The target is a porin from Burkholderiales, and the sequence used here may cover only one domain of it. The site spans helices near its N-terminus and a face of β-strands, where hydrophobic side chains lie among polar and charged ones, with loops at the edges.

Target sequence: MREAIYKANVATLLGLFASGYGVAYADEFTGQYLATANLSTQTRLEPSLNNRVTANYAPSWMKGNFDFRIEQYTENSYHGVDNAMVRERKLEEQINYNYPLTEKIYATVGILHHNNFTFTDNYYWGVAGLVWNGDILPDTNLTSGVLAEKRNAGGRVFYDFSATLERRFLRKYGAFAAAHIYENLGESDITPTHKREFEVGVNYYPNKRYFAGISYFYHQQVGDPTDRFSMVKLKLGLNF

The binder is a 79-residue minibinder with three helices, starting from this sequence: SKTAKELAEEILSEAESRLEESASSSSSSSSSLWRAVRAAMFAIVAKGVLRKIDEDDEDFNTPESVAFLEFLKPLYDAS

Folding the sequences together gives this model.
């Protein structure tokens, strides 16, 4: 009874927070819809698609803010003794709380829910870490971070070390380069999780609301020559 | 077809209904708590869009805004 009453009270408070107070109190809200088509350079006829909604909500009555991500995507994988291609359909939903430590550094903590509709599988990740963001030159921005991630059942803590550098030019263009280095500590229940991901591209910003982009993405699992691929990514974005 | 405002109002109304249902429930499962968090996320997004529509009038009721909201509606309906 006490636990059920506590959880009902938490749901009530969350409902009041979300439904009654968000935008009405001079809060800041931004959002983005991003559509991405991923074209494998290895298999030109097997594109994958990502649809992502992100938002940031900064209540005027607190120092921290919230990031939301809802992303539906497809992924091509090979399974079974015949190495048959399967098109997996996935949904990720994430909420993070961000707390500013300095003008350029914030701590983040959050939960990610992953659902694989093709194999009827889902799990949660806990996420926590530090992010640095700042201009290193007037037209050049660097975002860098270290996140620790852990699945709710079994499994290891994974670290995601990331950096993204963007340089704006000709007022409406941004060239960028991004890297992710994923490492796990301790025993691995899966094959080595020493992933490296790199992306370079150009975005076009005709105005504040829309952008379009093209990039080259490279993935490798270090120590596994069969888990290496590249893609061309075509992006269309809408900012709110 | 529906306008962006009509779609956002539908999403907000359903999200608020699910939040009210969760608040009256005595369920203690992790999935019931996540459903409440998810409904709160959709309510915040829908409210944010409605605020932007109020600020930008006819310019915000665009095919792009409709596409955005039509992407969101099936996702929360599937929950």

All structures and outcomes here are computed predictions, not laboratory measurements. Each candidate makes one or two swaps in the template, meaning the best design so far.

The first candidate swaps Ile44 to Trp in helix 2 and binder Phe68 to Val in helix 3. Ile44 rests against target Phe17, Ala18, Tyr57 and Phe68, while the binder's own Phe68 meets target Tyr33, Val53 and Phe240. In this variant, predicted recognition of the target is poorer, and the template stays. The binder cannot be placed reliably, so there are no new contacts to read. Tryptophan may be too bulky, valine too short, or both.

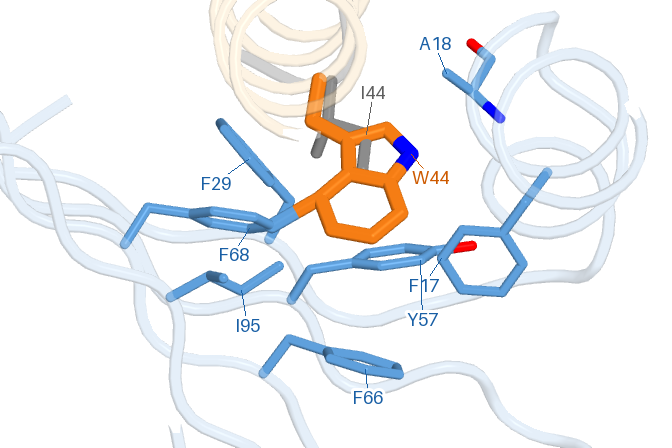
Ile44 to Trp beside target Phe17, Ala18, Tyr57 and Phe68, with the old side chain gray, the new one orange and target residues blue. Dashes in these pictures mark polar contacts in a single prediction; a bond that most other predictions lack is treated as absent in the text.

Next come Ser30 to Leu in helix 2 and Leu75 to Ala in helix 3. Ser30 has no steady partner, and Leu75 leans on target Gln72. The computed verdict is improved binding, and this becomes the template. Leu30 lies against target Tyr124 and Asn152, while Ala75 only grazes target Ile70, Leu91 and Glu93. Added hydrophobic contact from Leu30 is a plausible reason, though neither swap is tested alone.

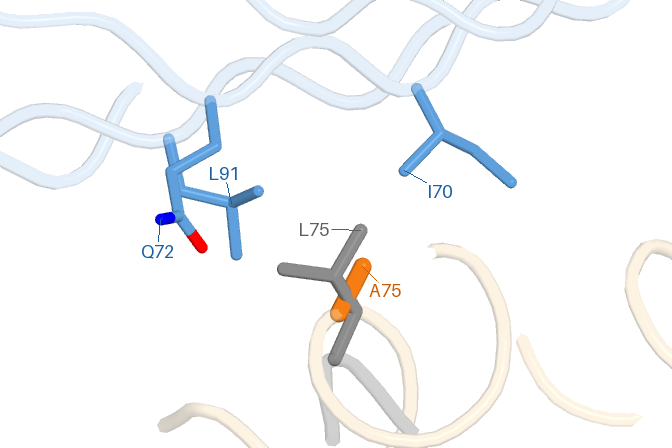
Leu75 to Ala, with target Ile70, Gln72 and Leu91.

Ser28 to Thr changes a loop residue that skims target Glu3, and Arg51 to Lys changes a helix 2 residue that hydrogen-bonds to the target backbone at Tyr25 and Asp27. The binder with both is expected to bind about as avidly as the template, which is retained. Thr28 touches target Glu3 and makes a backbone hydrogen bond to target Lys7. Lys51 bonds to the target backbone at Ala24, Tyr25 and Asp27, suggesting that one long, positive donor can stand in for another.

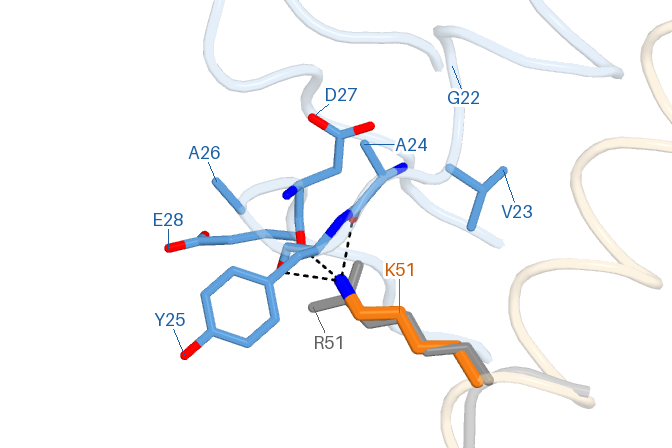
Arg51 to Lys, with target Ala24, Tyr25 and Asp27.

The next candidate pairs Val37 to Leu in helix 2 with Ser79 to Gln at the C-terminus. Val37 hardly reaches target Leu14 and Ile95, and Ser79 makes a backbone hydrogen bond to target Asn115. As modelled, the swaps render the binder stickier toward the target, and both are carried forward. Leu37 settles against target Leu14, Gln79 hydrogen-bonds to target Glu93, and binder Met41 gains contact with target Ile95. Either longer side chain may help by closing a gap.

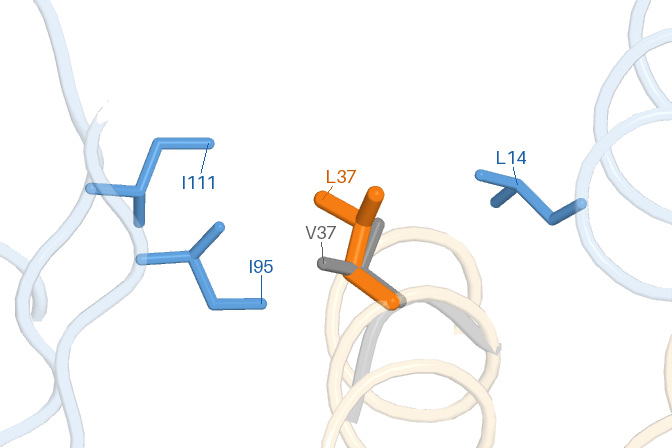
Val37 to Leu, with target Leu14, Ile95 and Ile111.

Gly48, in helix 2, makes only glancing contact with target Phe29. Swap Gly48 to Arg and what you get is a predicted decline in binding, so glycine stays. The arginine hydrogen-bonds to the backbone of target Phe29 and lies against it and target Phe240. Nearby packing shifts, however: despite some gains, binder Met41 loses target Ile70, and binder Ile44 loses target Phe17 and Tyr57. A large side chain here probably disturbs how the helix sits, at a cost its own contacts cannot repay.

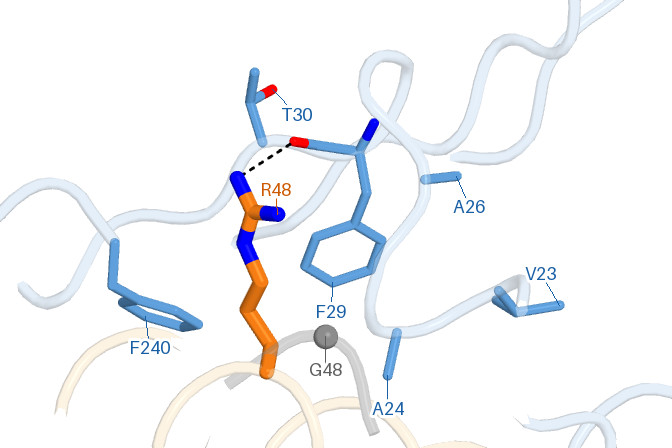
Gly48 to Arg, with target Phe29 and Phe240.

Arg38 to Thr and Gln79 to His both concern target Glu93, which forms a salt bridge with Arg38 of helix 2 and a hydrogen bond with Gln79. In this variant, recognition is predicted to be poorer, and neither swap is kept. His79 preserves the hydrogen bond, but Thr38 scarcely reaches the glutamate. Losing the charge pair is the likeliest cause, although the histidine may contribute.

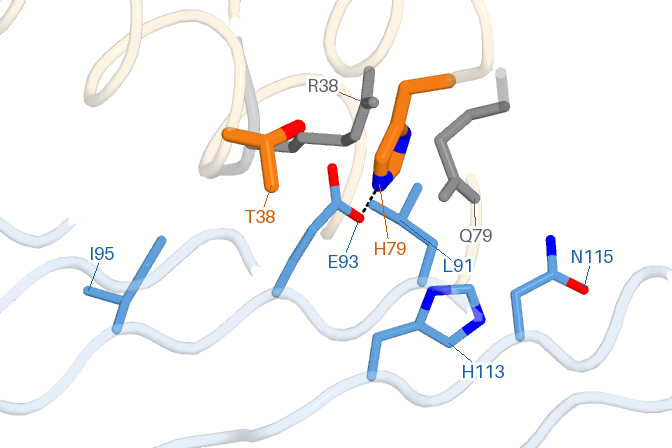
Arg38 to Thr and Gln79 to His, with target Glu93, Ile95 and Asn115.

In helix 3, Phe71 to Val comes with Leu72 to Lys. Phe71 covers target Asn51, Val53 and Gln72, and Leu72 touches target Ile70. The verdict is greatly reduced predicted binding, and the template stands. The binder docks differently, with Val71 on target Asn141 and Lys72 just brushing target Asn56. Shrinking one hydrophobic side chain and charging its neighbour probably spoils this helix's fit to the strands.

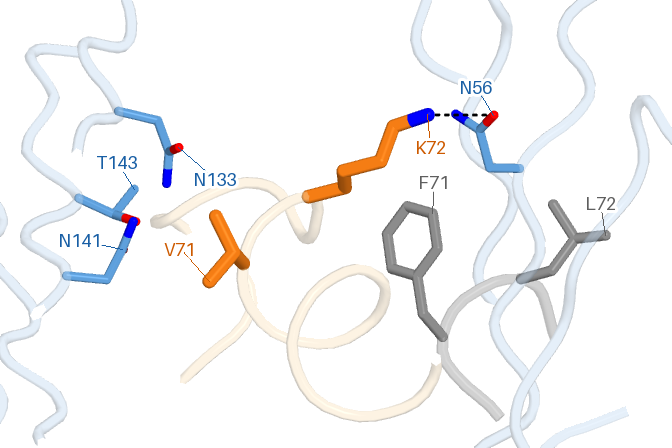
Phe71 to Val and Leu72 to Lys, with target Asn56 and Asn141 and the old binder overlaid on the new pose.

Another candidate combines Ala40 to Leu with Phe71 to Ile. Ala40, in helix 2, lightly touches target Leu14 and Ala18, and Phe71 sits on target Asn51, Val53 and Gln72. This binder is predicted to bind about as avidly as the template and is not adopted. Leu40 reaches target Leu13 and Phe17, and Ile71 meets target Tyr33 and Asn51, but binder Ile44 loses target Phe17 and Ala18. Gains and losses may cancel.

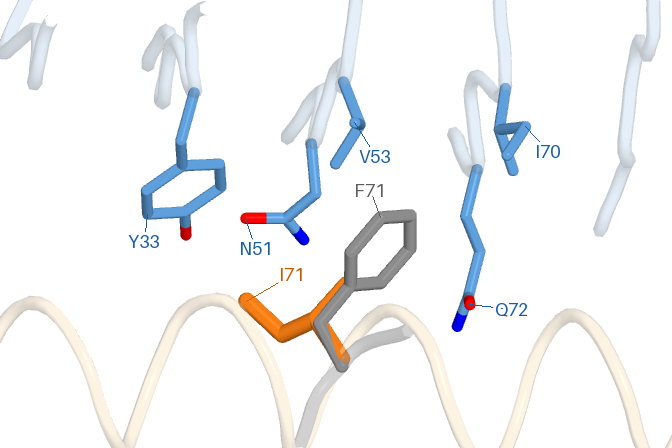
Phe71 to Ile, with target Tyr33, Asn51, Val53 and Gln72.

Leu19 to Thr, in helix 1, is tried with Arg38 to His. Leu19 lies over target Gly15, and Arg38 holds its salt bridge to target Glu93. The pair renders the modelled binder less sticky and is dropped. Thr19 keeps the glycine contact, while His38 offers the glutamate a hydrogen bond without a salt bridge. Histidine is shorter than arginine and usually neutral, so charge again seems to matter at position 38, though neither replacement there is tested alone.

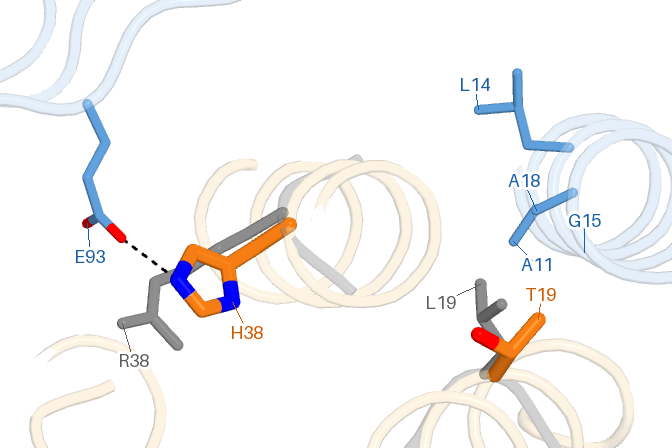
Leu19 to Thr and Arg38 to His, with target Gly15 and Glu93.

Now take Arg51 to Ile with Phe71 to Asn. In this template Arg51 bonds to the backbone of target Asp27, and Phe71 contacts target Asn51, Val53 and Gln72. Introduce both and you get a steep decline in predicted binding, so the template is unchanged. Ile51 rests on target Ala24 and Tyr25 without the hydrogen bond, and Asn71 makes only faint contact. Both candidates with a small residue at position 71 fare badly, which suggests a need for hydrophobic bulk, but each carries a second swap.

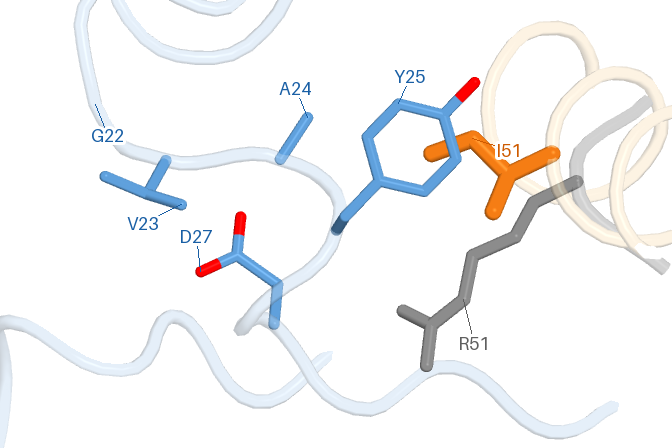
Arg51 to Ile, with target Ala24, Tyr25 and Asp27.

Ser28 to Trp alters the loop serine, which now touches target Lys7. In this variant, predicted recognition is essentially intact, and serine stays. The tryptophan spreads across target Glu3, Tyr6 and Lys7. Extra contact from a probably flexible loop at the rim seems to be worth little.

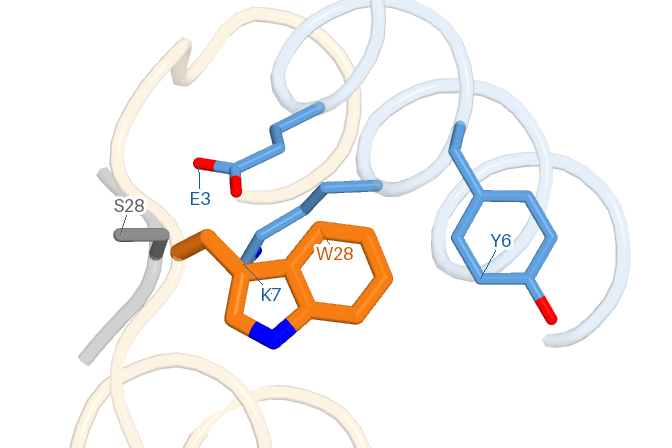
Ser28 to Trp, with target Glu3, Tyr6 and Lys7.

Arg51 to Lys then appears alone, replacing the arginine that bonds to the backbone of target Asp27. The computed verdict is roughly unchanged binding, and the template keeps arginine. This time the lysine merely grazes target Tyr25. Lysine is tolerated with or without the backbone bonds, so they are probably not essential.

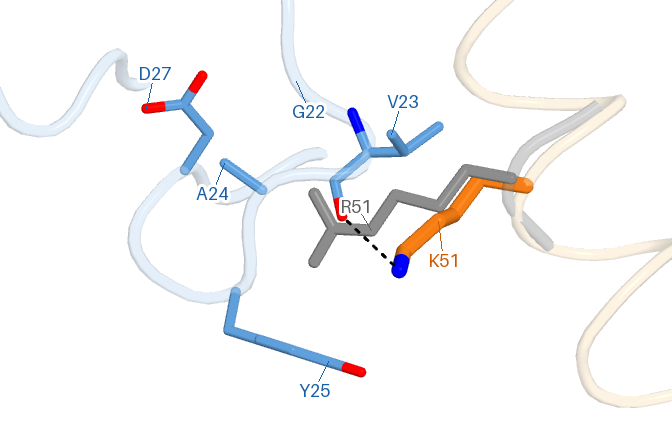
Arg51 to Lys, with target Tyr25 and Asp27.

Ile44 to Met is paired with Ala78 to Leu in the binder's tail. Ile44 sits among target Phe17, Ala18, Tyr57 and Phe68, and Ala78 touches target Phe117. This binder is expected to bind less avidly than the template and is set aside. Both new residues keep the same partners. Elsewhere, binder Val49 loses target Phe240 and binder Glu64 gains a hydrogen bond to target Tyr210. These contacts do not clearly explain the decline.

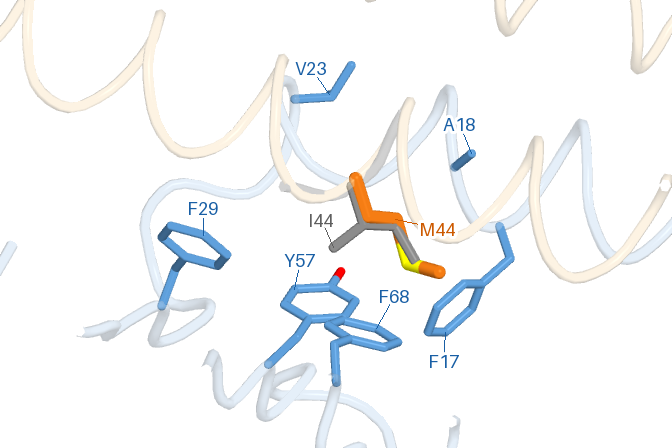
Ile44 to Met, with target Phe17, Ala18, Tyr57 and Phe68.

Leu37 to Phe changes the helix 2 residue resting on target Leu14. In the prediction it renders the binder far less sticky, so leucine stays. No reliable bound arrangement emerges. Taken with the earlier valine, this suggests a space of limited size, which valine underfills, leucine fits and a rigid aromatic ring overcrowds.

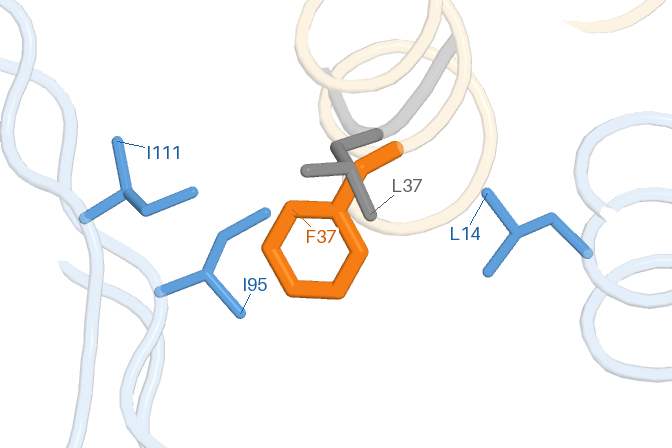
Leu37 to Phe overlaid on the earlier design's pose, with target Leu14, Ile95 and Ile111.

Trp34, in helix 2, spans target Glu93, Ile95, Ile111, His113 and Tyr124. Swap Trp34 to Phe and you get a decline in predicted binding, so tryptophan is retained. The smaller ring loses target Ile95 but keeps the other partners, and contacts shift farther away, with binder Val49 leaving target Phe240 and binder Leu72 leaving target Ile70. The broad indole probably covers this patch better and helps seat the helix.

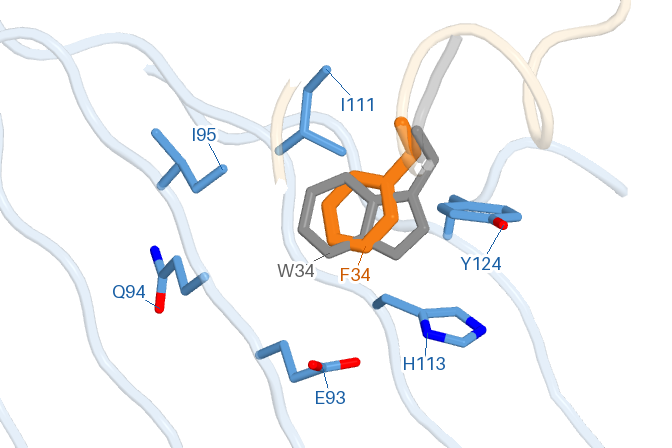
Trp34 to Phe, with target Glu93, Ile95, Ile111, His113 and Tyr124.

Glu58 to Val, in the loop after helix 2, comes with Ala78 to Gln. Glu58 has no lasting target contact, and Ala78 touches target Phe117. The predicted verdict is improved binding, and both swaps enter the template. Val58 nestles against target Arg209 and Phe240, and binder Asp57 gains a backbone hydrogen bond to that arginine. Gln78 keeps target Phe117 and adds a hydrogen bond to target Gln72. The new packing, the new polar bonds or both could account for the gain.

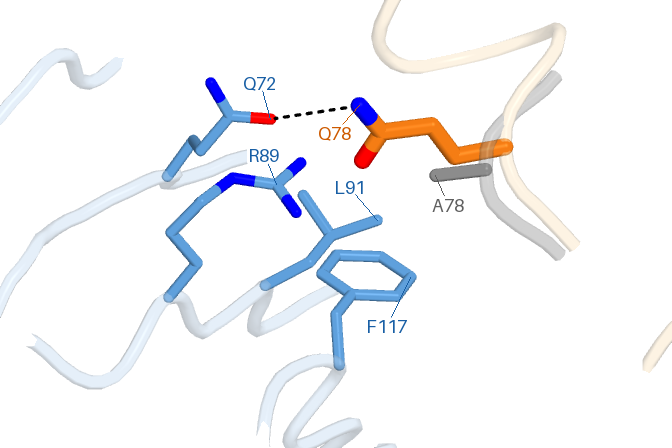
Ala78 to Gln, with target Gln72, Arg89 and Phe117.

Phe42 to Tyr and Val45 to Ile both lie in helix 2. Phe42 contacts target Ile70, and Val45 only skims target Phe29, Ala55 and Phe68. The binder with both is expected to bind more avidly than the template and replaces it. Tyr42 keeps target Ile70 and hydrogen-bonds to target Glu93, while Ile45 presses on target Phe29 and Phe68. Each small addition, a hydroxyl or a methyl, seems to extend an existing fit, though their shares cannot be separated.

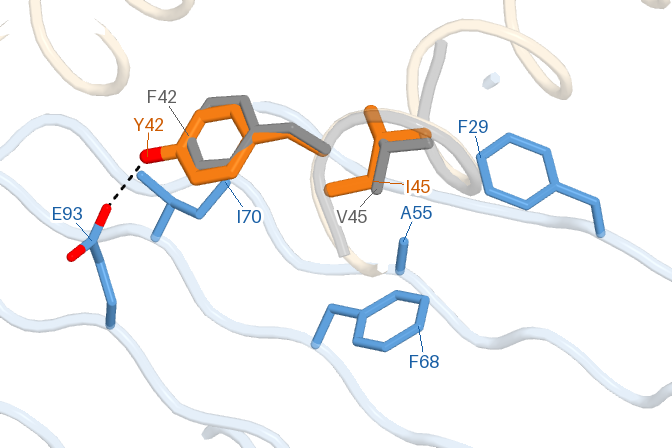
Phe42 to Tyr and Val45 to Ile, with target Phe29, Phe68, Ile70 and Glu93.

Binder Phe68 to Met replaces the helix 3 ring that meets target Tyr33, Val53 and Phe240. The swap renders the modelled binder stickier and is kept. Met68 has the same partners, and binder Leu72 gains contact with target Val53. Flexible methionine may fill the same hydrophobic space while letting the helix settle more closely.

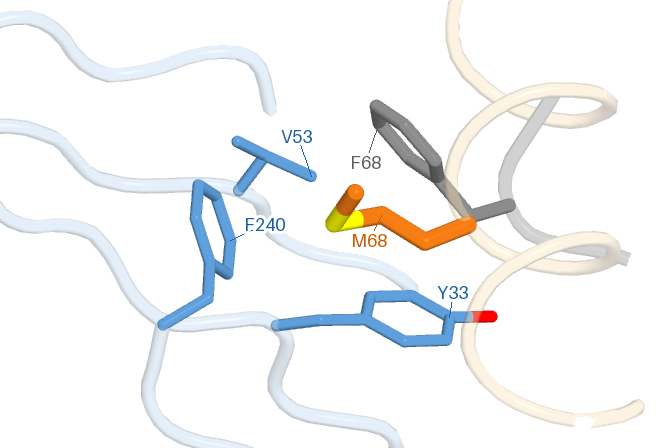
Binder Phe68 to Met, with target Tyr33, Val53 and Phe240.

That candidate is the best overall, with a confidently modelled interface and far better predicted binding than the start. It carries Ser30 to Leu, Val37 to Leu, Phe42 to Tyr, Val45 to Ile, Glu58 to Val, Phe68 to Met, Leu75 to Ala, Ala78 to Gln and Ser79 to Gln.

Final sequence: SKTAKELAEEILSEAESRLEESASSSSSSLSSLWRALRAAMYAIIAKGVLRKIDEDDVDFNTPESVAMLEFLKPAYDQQ

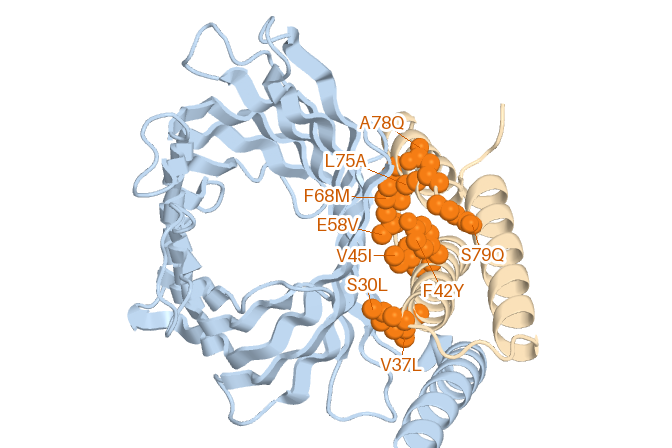
The whole final complex, with the target pale blue, the binder pale orange and side chains that differ from the start as orange spheres.

Against this target, the predictions favor a binder whose helix 2 presents a closely fitted hydrophobic face. That means broad Trp34 over target Ile95, Ile111 and Tyr124, medium-sized Leu37, and Met41, Ile44 and Ile45 around target Phe68. Target Glu93 appears best served by a positive charge from Arg38 and a hydrogen bond from Tyr42. On helix 3, they favor flexible Met68 and sizeable hydrophobic residues at 71 and 72, covering target Val53 and Ile70. At the edges, nonpolar Leu30 and Val58 and hydrogen-bonding Gln78 each belong to a favorable pair of swaps, while binder position 28 is permissive and 51 accepts arginine or lysine.

Single swaps argue against phenylalanine at binder positions 34 and 37 and arginine at 48. Paired swaps suggest, less certainly, avoiding tryptophan or methionine at 44, loss of the charge at 38, small or polar residues at 71, and a charge at 72. Modest extensions into nearby gaps tend to be favored, provided the neighbouring side chains keep their fit.